User: The target is a sulphur oxidation protein SoxZ domain-containing protein: MSTPTIKTRLPAKAKKGEIIEIKAQITHDMETGQRKDAGGMPLARRIIKKFVCTWNGEVVISADWHTAMSANPFITFFALAEKTGPLKLAFHDDNGEIYESVTDIVVE

The starting design is an 84-residue minibinder: GVIVEFEFEGAYYRIEIERLKNGFVLLVFIRIKDGVEEEVTVEFPRGLVTISLKDGSELTVLVDENNKVKIILKHKDKEFIYEN

Predicted starting complex, target first:
């Protein structure tokens, strides 16, 4: 499986006190363990089990993604712009990998 | 807290929404279809969250400042809406 790609939509700048919209998606099969290969053997489960967004080290949103999320899962959420700094998106794969995206957002 | 249970397109849904002491909203989503249980838990601070679900559905949950709740579950051209 190739390295997952994280796609984001978020502003580069925000006014202090503004509520910004953040869209995040990761390219990932989200294999539940229910599907079978051509030989009738179940494919191994591999999902993103957890998603966390932090901004300046403070949690904006956290989610435990069990088996309900689609392939190439996406989430849209909102954050309060308080100060300039890094917004980090972290996708935790159940194979132990963590896929991260960091964006500096300027808050004026 | 708010608990919403319904059936939609042959599946049973339970959605629990609670404002936590730290101001975050705890969303617990459970779907049961054909004996298979699927779940997601989300903690978010404000406004709304939209997530993609395995069957191609999109779930949107809105919680306003007065703890009023709106839930929209969309699948293709069909939807379920709850408001309190």
């Amino acid at each position: 499986m190739s390295t997952p790609t994280i796609k984001t939509r978020l502003p580069a700048k925000a006014k202090k006190g503004e509520i910004i919209e953040i869209k995040a998606q990761i390219t990932h099969d989200m294999e539940t363990g229910q599907r079978k290969d051509a030989g009738g053997m179940p494919l191994a489960r591999r999902i993103i089990k957890k998603f966390v967004c932090t901004w300046n080290g403070e949690v904006v949103i956290s989610a435990d993604w069990h088996t309900a999320m689609s392939a190439n899962p996406f989430i849209t959420f909102f954050a309060l712009a308080e100060k300039t700094g890094p917004l980090k998106l972290a996708f935790h794969d159940d194979n132990g990998e963590i896929y991260e995206s960091v964006t500096d957002i300027v808050v004026e | 807290g708010v608990i919403v249970e319904f059936e939609f397109e042959g599946a049973y849904y339970r959605i629990e929404i609670e404002r936590l002491k730290n101001g975050f909203v705890l969303l617990v989503f459970i779907r049961i279809k054909d004996g298979v249980e699927e779940e997601v838990t989300v903690e978010f601070p404000r406004g709304l969250v939209t997530i993609s679900l395995k069957d191609g559905s999109e779930l949107t949950v809105l919680v306003d400042e007065n703890n009023k709740v709106k839930i929209i579950l969309k699948h293709k051209d069909k939807e379920f809406i709850y408001e309190n």

Where does it sit?

Reply: Binder strand 4 pairs with the target backbone at S62, D64 and H66, and strand 5 pairs at target S70, F74 and T76. Nonpolar side chains cover target I61, M69, I75 and F78. Every structure and outcome here is predicted, and none is measured.

User: Each design builds on the incumbent, the best binder so far. Does binding survive V42W intact?

Reply: No, it is predicted to weaken. Binder V42, on strand 4, nestles against target I61 and A63. With tryptophan no reliable complex emerges, suggesting too little room for its rings.

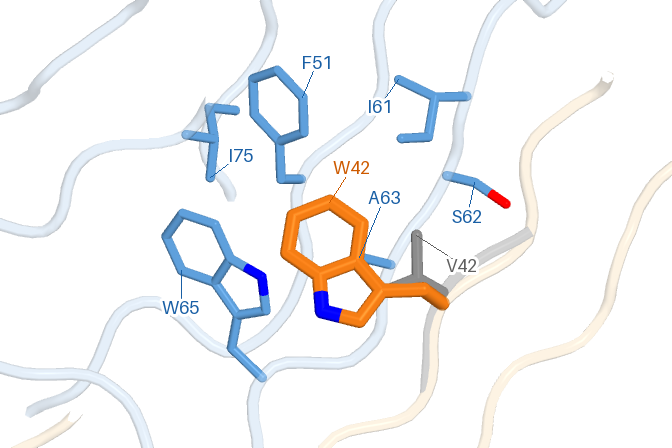
V42W near target I61 and A63, with the old side chain gray, the new one orange and target residues blue. Only one of the repeated predictions is pictured each time, with dashes for its possible hydrogen bonds; a bond that most other predictions lack is treated as absent in the text.

User: Does the S52D design hold on as well as before?

Reply: No, it is expected to hold less well. Binder S52, on strand 5, hydrogen-bonds to target S70 and F74 through both backbone and hydroxyl. Aspartate leaves the placement uncertain, perhaps because its carboxylate cannot replace that hydroxyl as a donor.

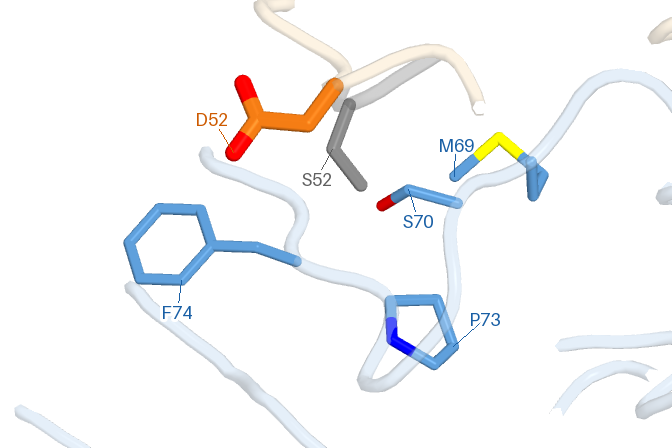
S52D beside target S70 and F74.

User: Rank F24L, F44H, R46E and S52L together against the incumbent.

Reply: The incumbent is predicted to bind far more strongly. Its strand 3 F24 touches target V59 and V60, strand 4 F44 meets target I61, and loop residue R46 reaches target I19 and L80. The mutant has no dependable docking. Losing the S52 hydroxyl may contribute, but the four effects cannot be separated.

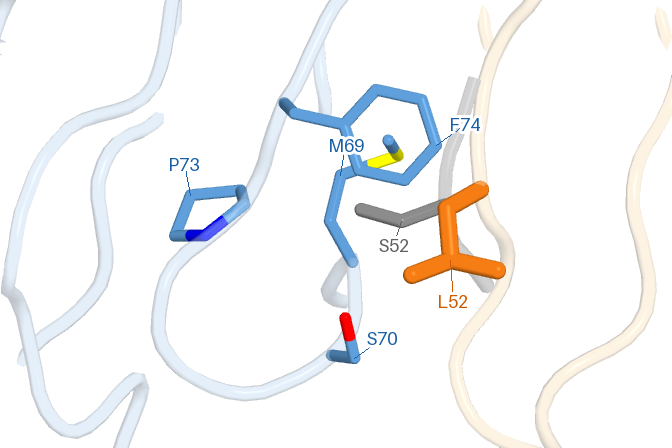
S52L with target S70, P73 and F74.

User: Briefly, what is the expected effect of V40Y?

Reply: It is expected to diminish binding greatly. Binder V40, on strand 4, rests against target A68 and M69. The tyrosine design cannot be placed confidently, possibly because a rigid ring crowds this target loop.

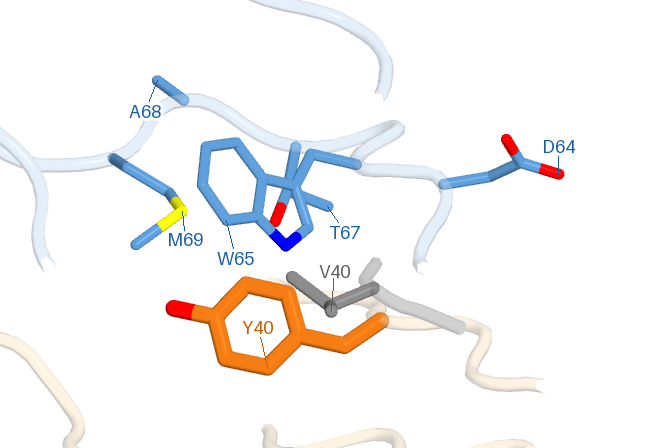
V40Y near target W65, A68 and M69.

User: Which way does binding move with R46E and L48F?

Reply: Downward, in the prediction. Binder R46 lies against target I19 and L80, and L48, on strand 5, against target F78. No convincing arrangement remains, and either the charge reversal or the added bulk could be responsible.

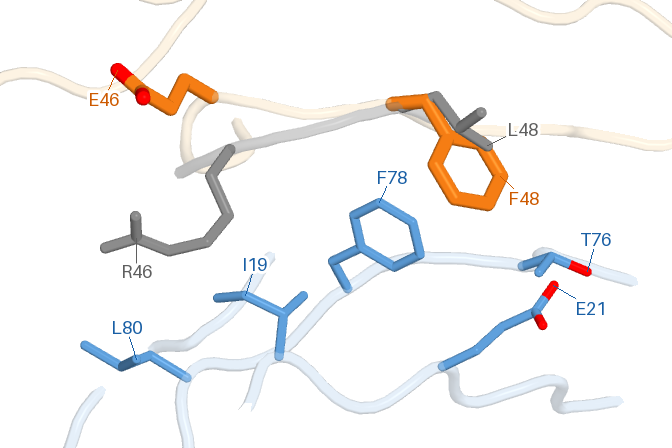
R46E and L48F with target I19, F78 and L80.

User: If we make T41R, do we lose affinity?

Reply: No, predicted affinity rises greatly, and this becomes the incumbent. Both residues make the same backbone hydrogen bond from strand 4 to target D64, while binder P45 loses contact with target V60. The contacts do not explain the gain.

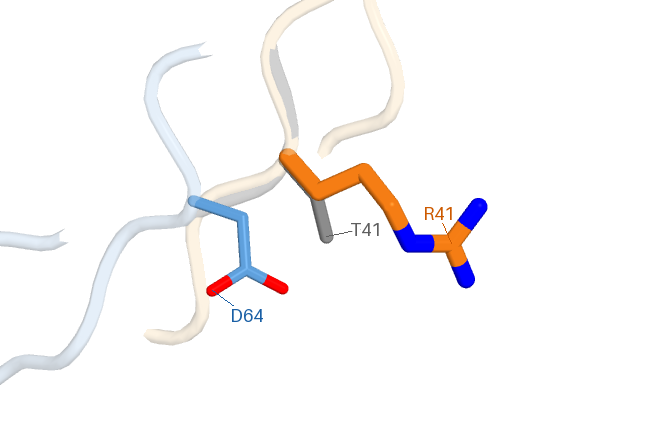
T41R beside target D64.

User: Does binding survive F29I, E39A, E43N and F44L intact?

Reply: No, it is predicted to weaken sharply. In the incumbent, strand 3 F29 has no consistent contact. On strand 4, E39 grazes target D64, H66 and A68, E43 pairs with the backbone of target S62, and F44 meets target I61. The mutant has no trustworthy pose. Losing the F44 ring is a plausible cause, though it is not isolated.

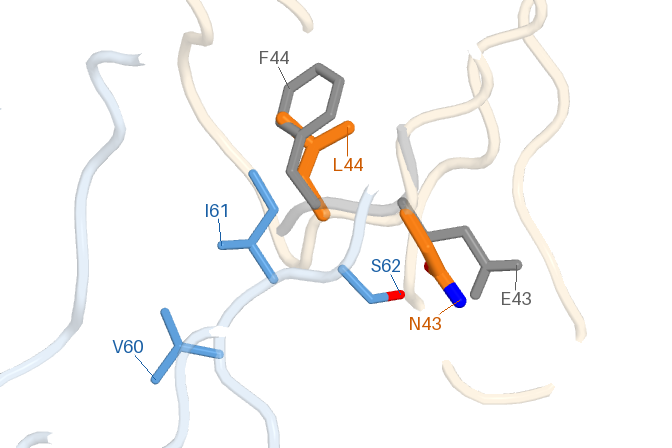
E43N and F44L near target V60, I61 and S62.

User: Does the design with V36Y and L53D hold on as well?

Reply: No, its modelled hold is much weaker. Binder Y36, on strand 4, leans on target Q34, which valine only brushes. On strand 5, L53 contacts target A68, whereas D53 merely skims target S70. Binder E38 and I51 also lose packing on target A68 and I75 respectively, and binder S52 loses its backbone bond to target S70. The new charge may unsettle strand 5.

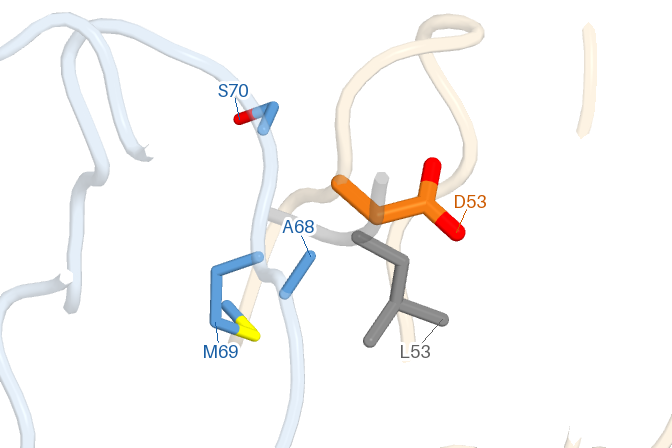
L53D with target A68, M69 and S70.

User: Which binds more strongly, the incumbent or a design with E43V, L48G, I51P and E58I?

Reply: The incumbent, by prediction. Binder V43 keeps the backbone bond to target S62, and I58, on strand 6, still meets target F74. However, G48 gives up most contact with target F78, and P51, on strand 5, retains target M69 but loses I75. Contacts shift both ways elsewhere. Glycine and proline generally suit strands poorly, which may matter here.

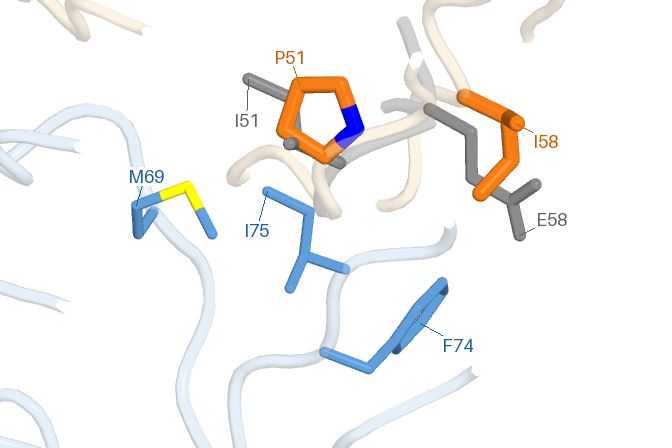
I51P and E58I near target M69, F74 and I75.

User: What effect should G47L have?

Reply: It is expected to enhance binding greatly, and it joins T41R in the incumbent. The binder's loop glycine makes no lasting contact, whereas leucine lies against target F78, probably burying more of that nonpolar ring. Binder E38, P45 and R46 also gain contacts with target T67, V60 and I19 respectively.

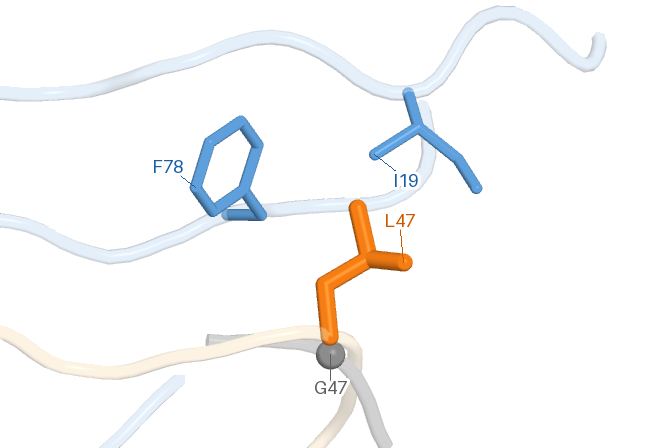
G47L beside target I19 and F78.

User: In which direction does R46K move binding?

Reply: Steeply downward, as computed. Binder R46 spans target I19, F78 and A79, while lysine finds no stable partner. Both are positive, so arginine's reach and flat guanidinium group seem to matter beyond charge.

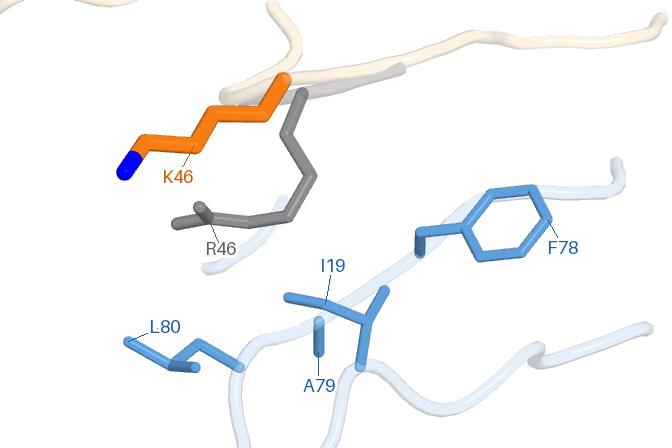
R46K with target I19, F78 and A79.

User: Do we lose affinity with E38H and L53H?

Reply: Yes, predicted affinity falls a long way. Binder E38, on strand 4, rests on target T67 and A68, and binder L53 also meets that alanine. With two histidines the docking is unresolved, and either ring might fit this loop poorly.

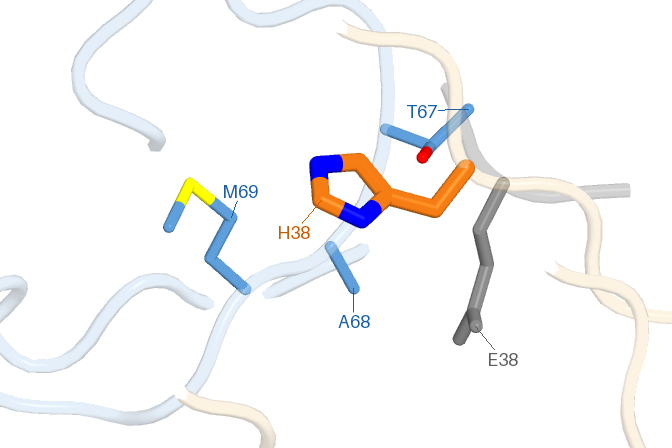
E38H near target T67, A68 and M69.

User: Does binding survive E38D, R41T, E43K and I51V intact?

Reply: Yes, and it is predicted to improve, so all four carry forward. Binder D38 keeps glutamate's packing and adds hydrogen bonds to target Q34 and T67. Binder T41 and K43 preserve the backbone bonds to target D64 and S62, and V51 still covers target M69 and I75. Binder E39 gains a backbone bond to target A68, and binder K54 a hydrogen bond to target Q34. The added bonds may explain the gain, but no single mutation can take credit.

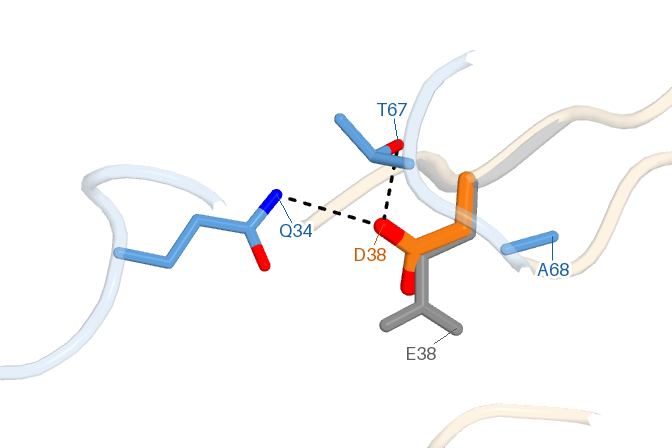
E38D with target Q34, T67 and A68.

User: Does the F44I design hold on as well as before?

Reply: No, it is modelled to hold far less well. Binder F44 presses against target I61, and isoleucine yields no credible complex. Being nonpolar is apparently insufficient without the ring's size or shape.

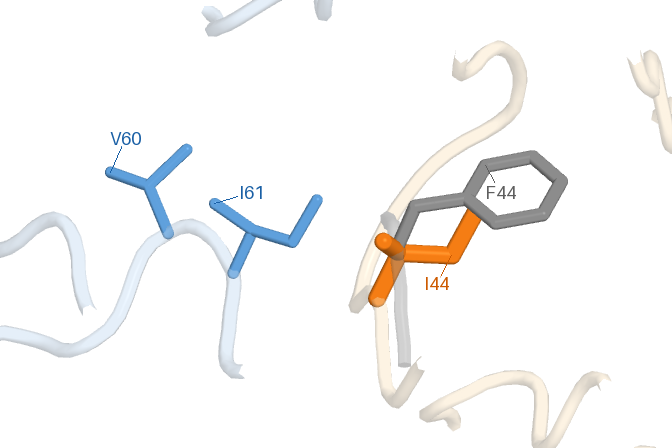
F44I beside target V60 and I61.

User: Rank L53H alone against the incumbent.

Reply: The incumbent is predicted to be much stronger. Binder L53 contacts target A68, while the histidine design has no well-defined position. A polar ring probably suits alanine's methyl group less well than leucine does.

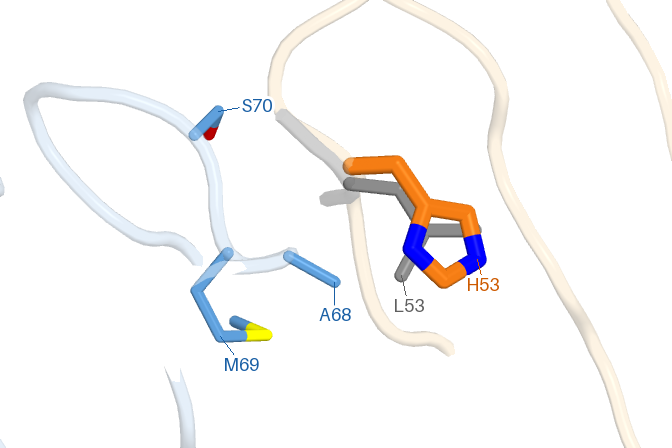
L53H near target A68, M69 and S70.

User: What is the expected effect of E39H with V40M?

Reply: They are expected to enhance binding, and both are kept. Binder H39 still lies against target H66 and adds a hydrogen bond to it, though the backbone bond to target A68 goes. Binder V40 touches target W65, A68 and M69, whereas M40 retains only the tryptophan, and binder L53 loses target A68. The new bond may help, and flexible methionine may fit where tyrosine cannot, but the contacts explain this only partly.

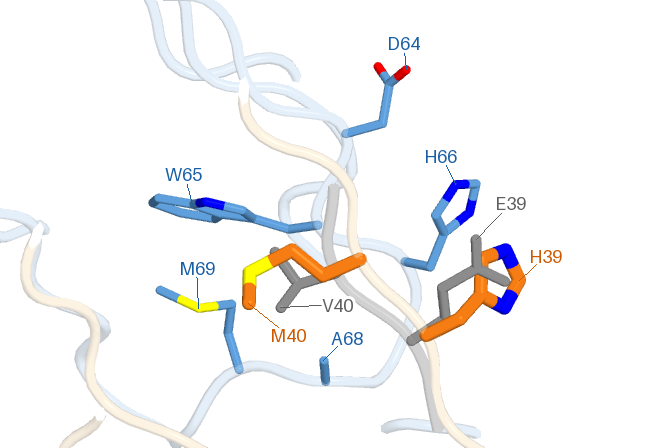
E39H and V40M with target W65, H66 and A68.

User: Which design is best overall?

Reply: This incumbent, with a confidently modelled interface and far better predicted binding than the start. It carries E38D, E39H, V40M, E43K, G47L and I51V: GVIVEFEFEGAYYRIEIERLKNGFVLLVFIRIKDGVEDHMTVKFPRLLVTVSLKDGSELTVLVDENNKVKIILKHKDKEFIYEN

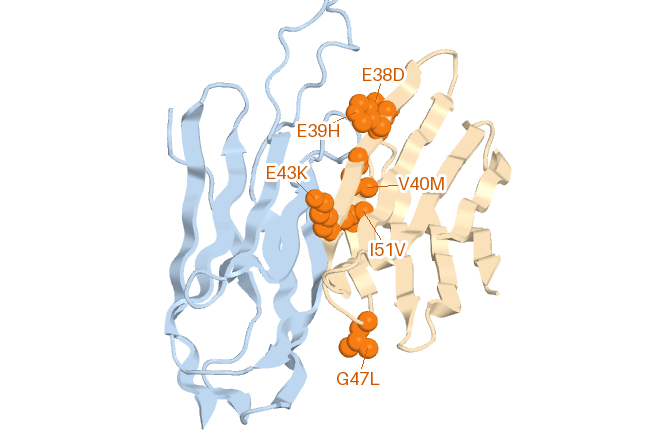
The whole complex, with the target pale blue, the binder pale orange and side chains that differ from the start as orange spheres.

User: What does this target want from a binder?

Reply: The predictions favor two strands pairing with the target backbone, through binder positions 41 and 43 on one side and 50 and 52 on the other. Side chains at 41 and 43 can vary: arginine at 41 helps as a single mutation, yet the best design has threonine.

For packing, they favor compact V42 and aromatic F44 against target I61, leucines at 47 and 48 against target F78, arginine at 46 reaching target I19, and valine or isoleucine at 51 over target M69 and I75. For hydrogen bonds, they favor serine at 52 facing target S70 and F74. Binder D38 and H39 add bonds to target Q34, T67 and H66, though their support comes only from combined mutations.

They disfavor large aromatics at binder positions 40 and 42, isoleucine at 44, lysine at 46, aspartate at 52 and histidine at 53. Less certainly, they also disfavor a charge at 53 and glycine or proline within strand 5.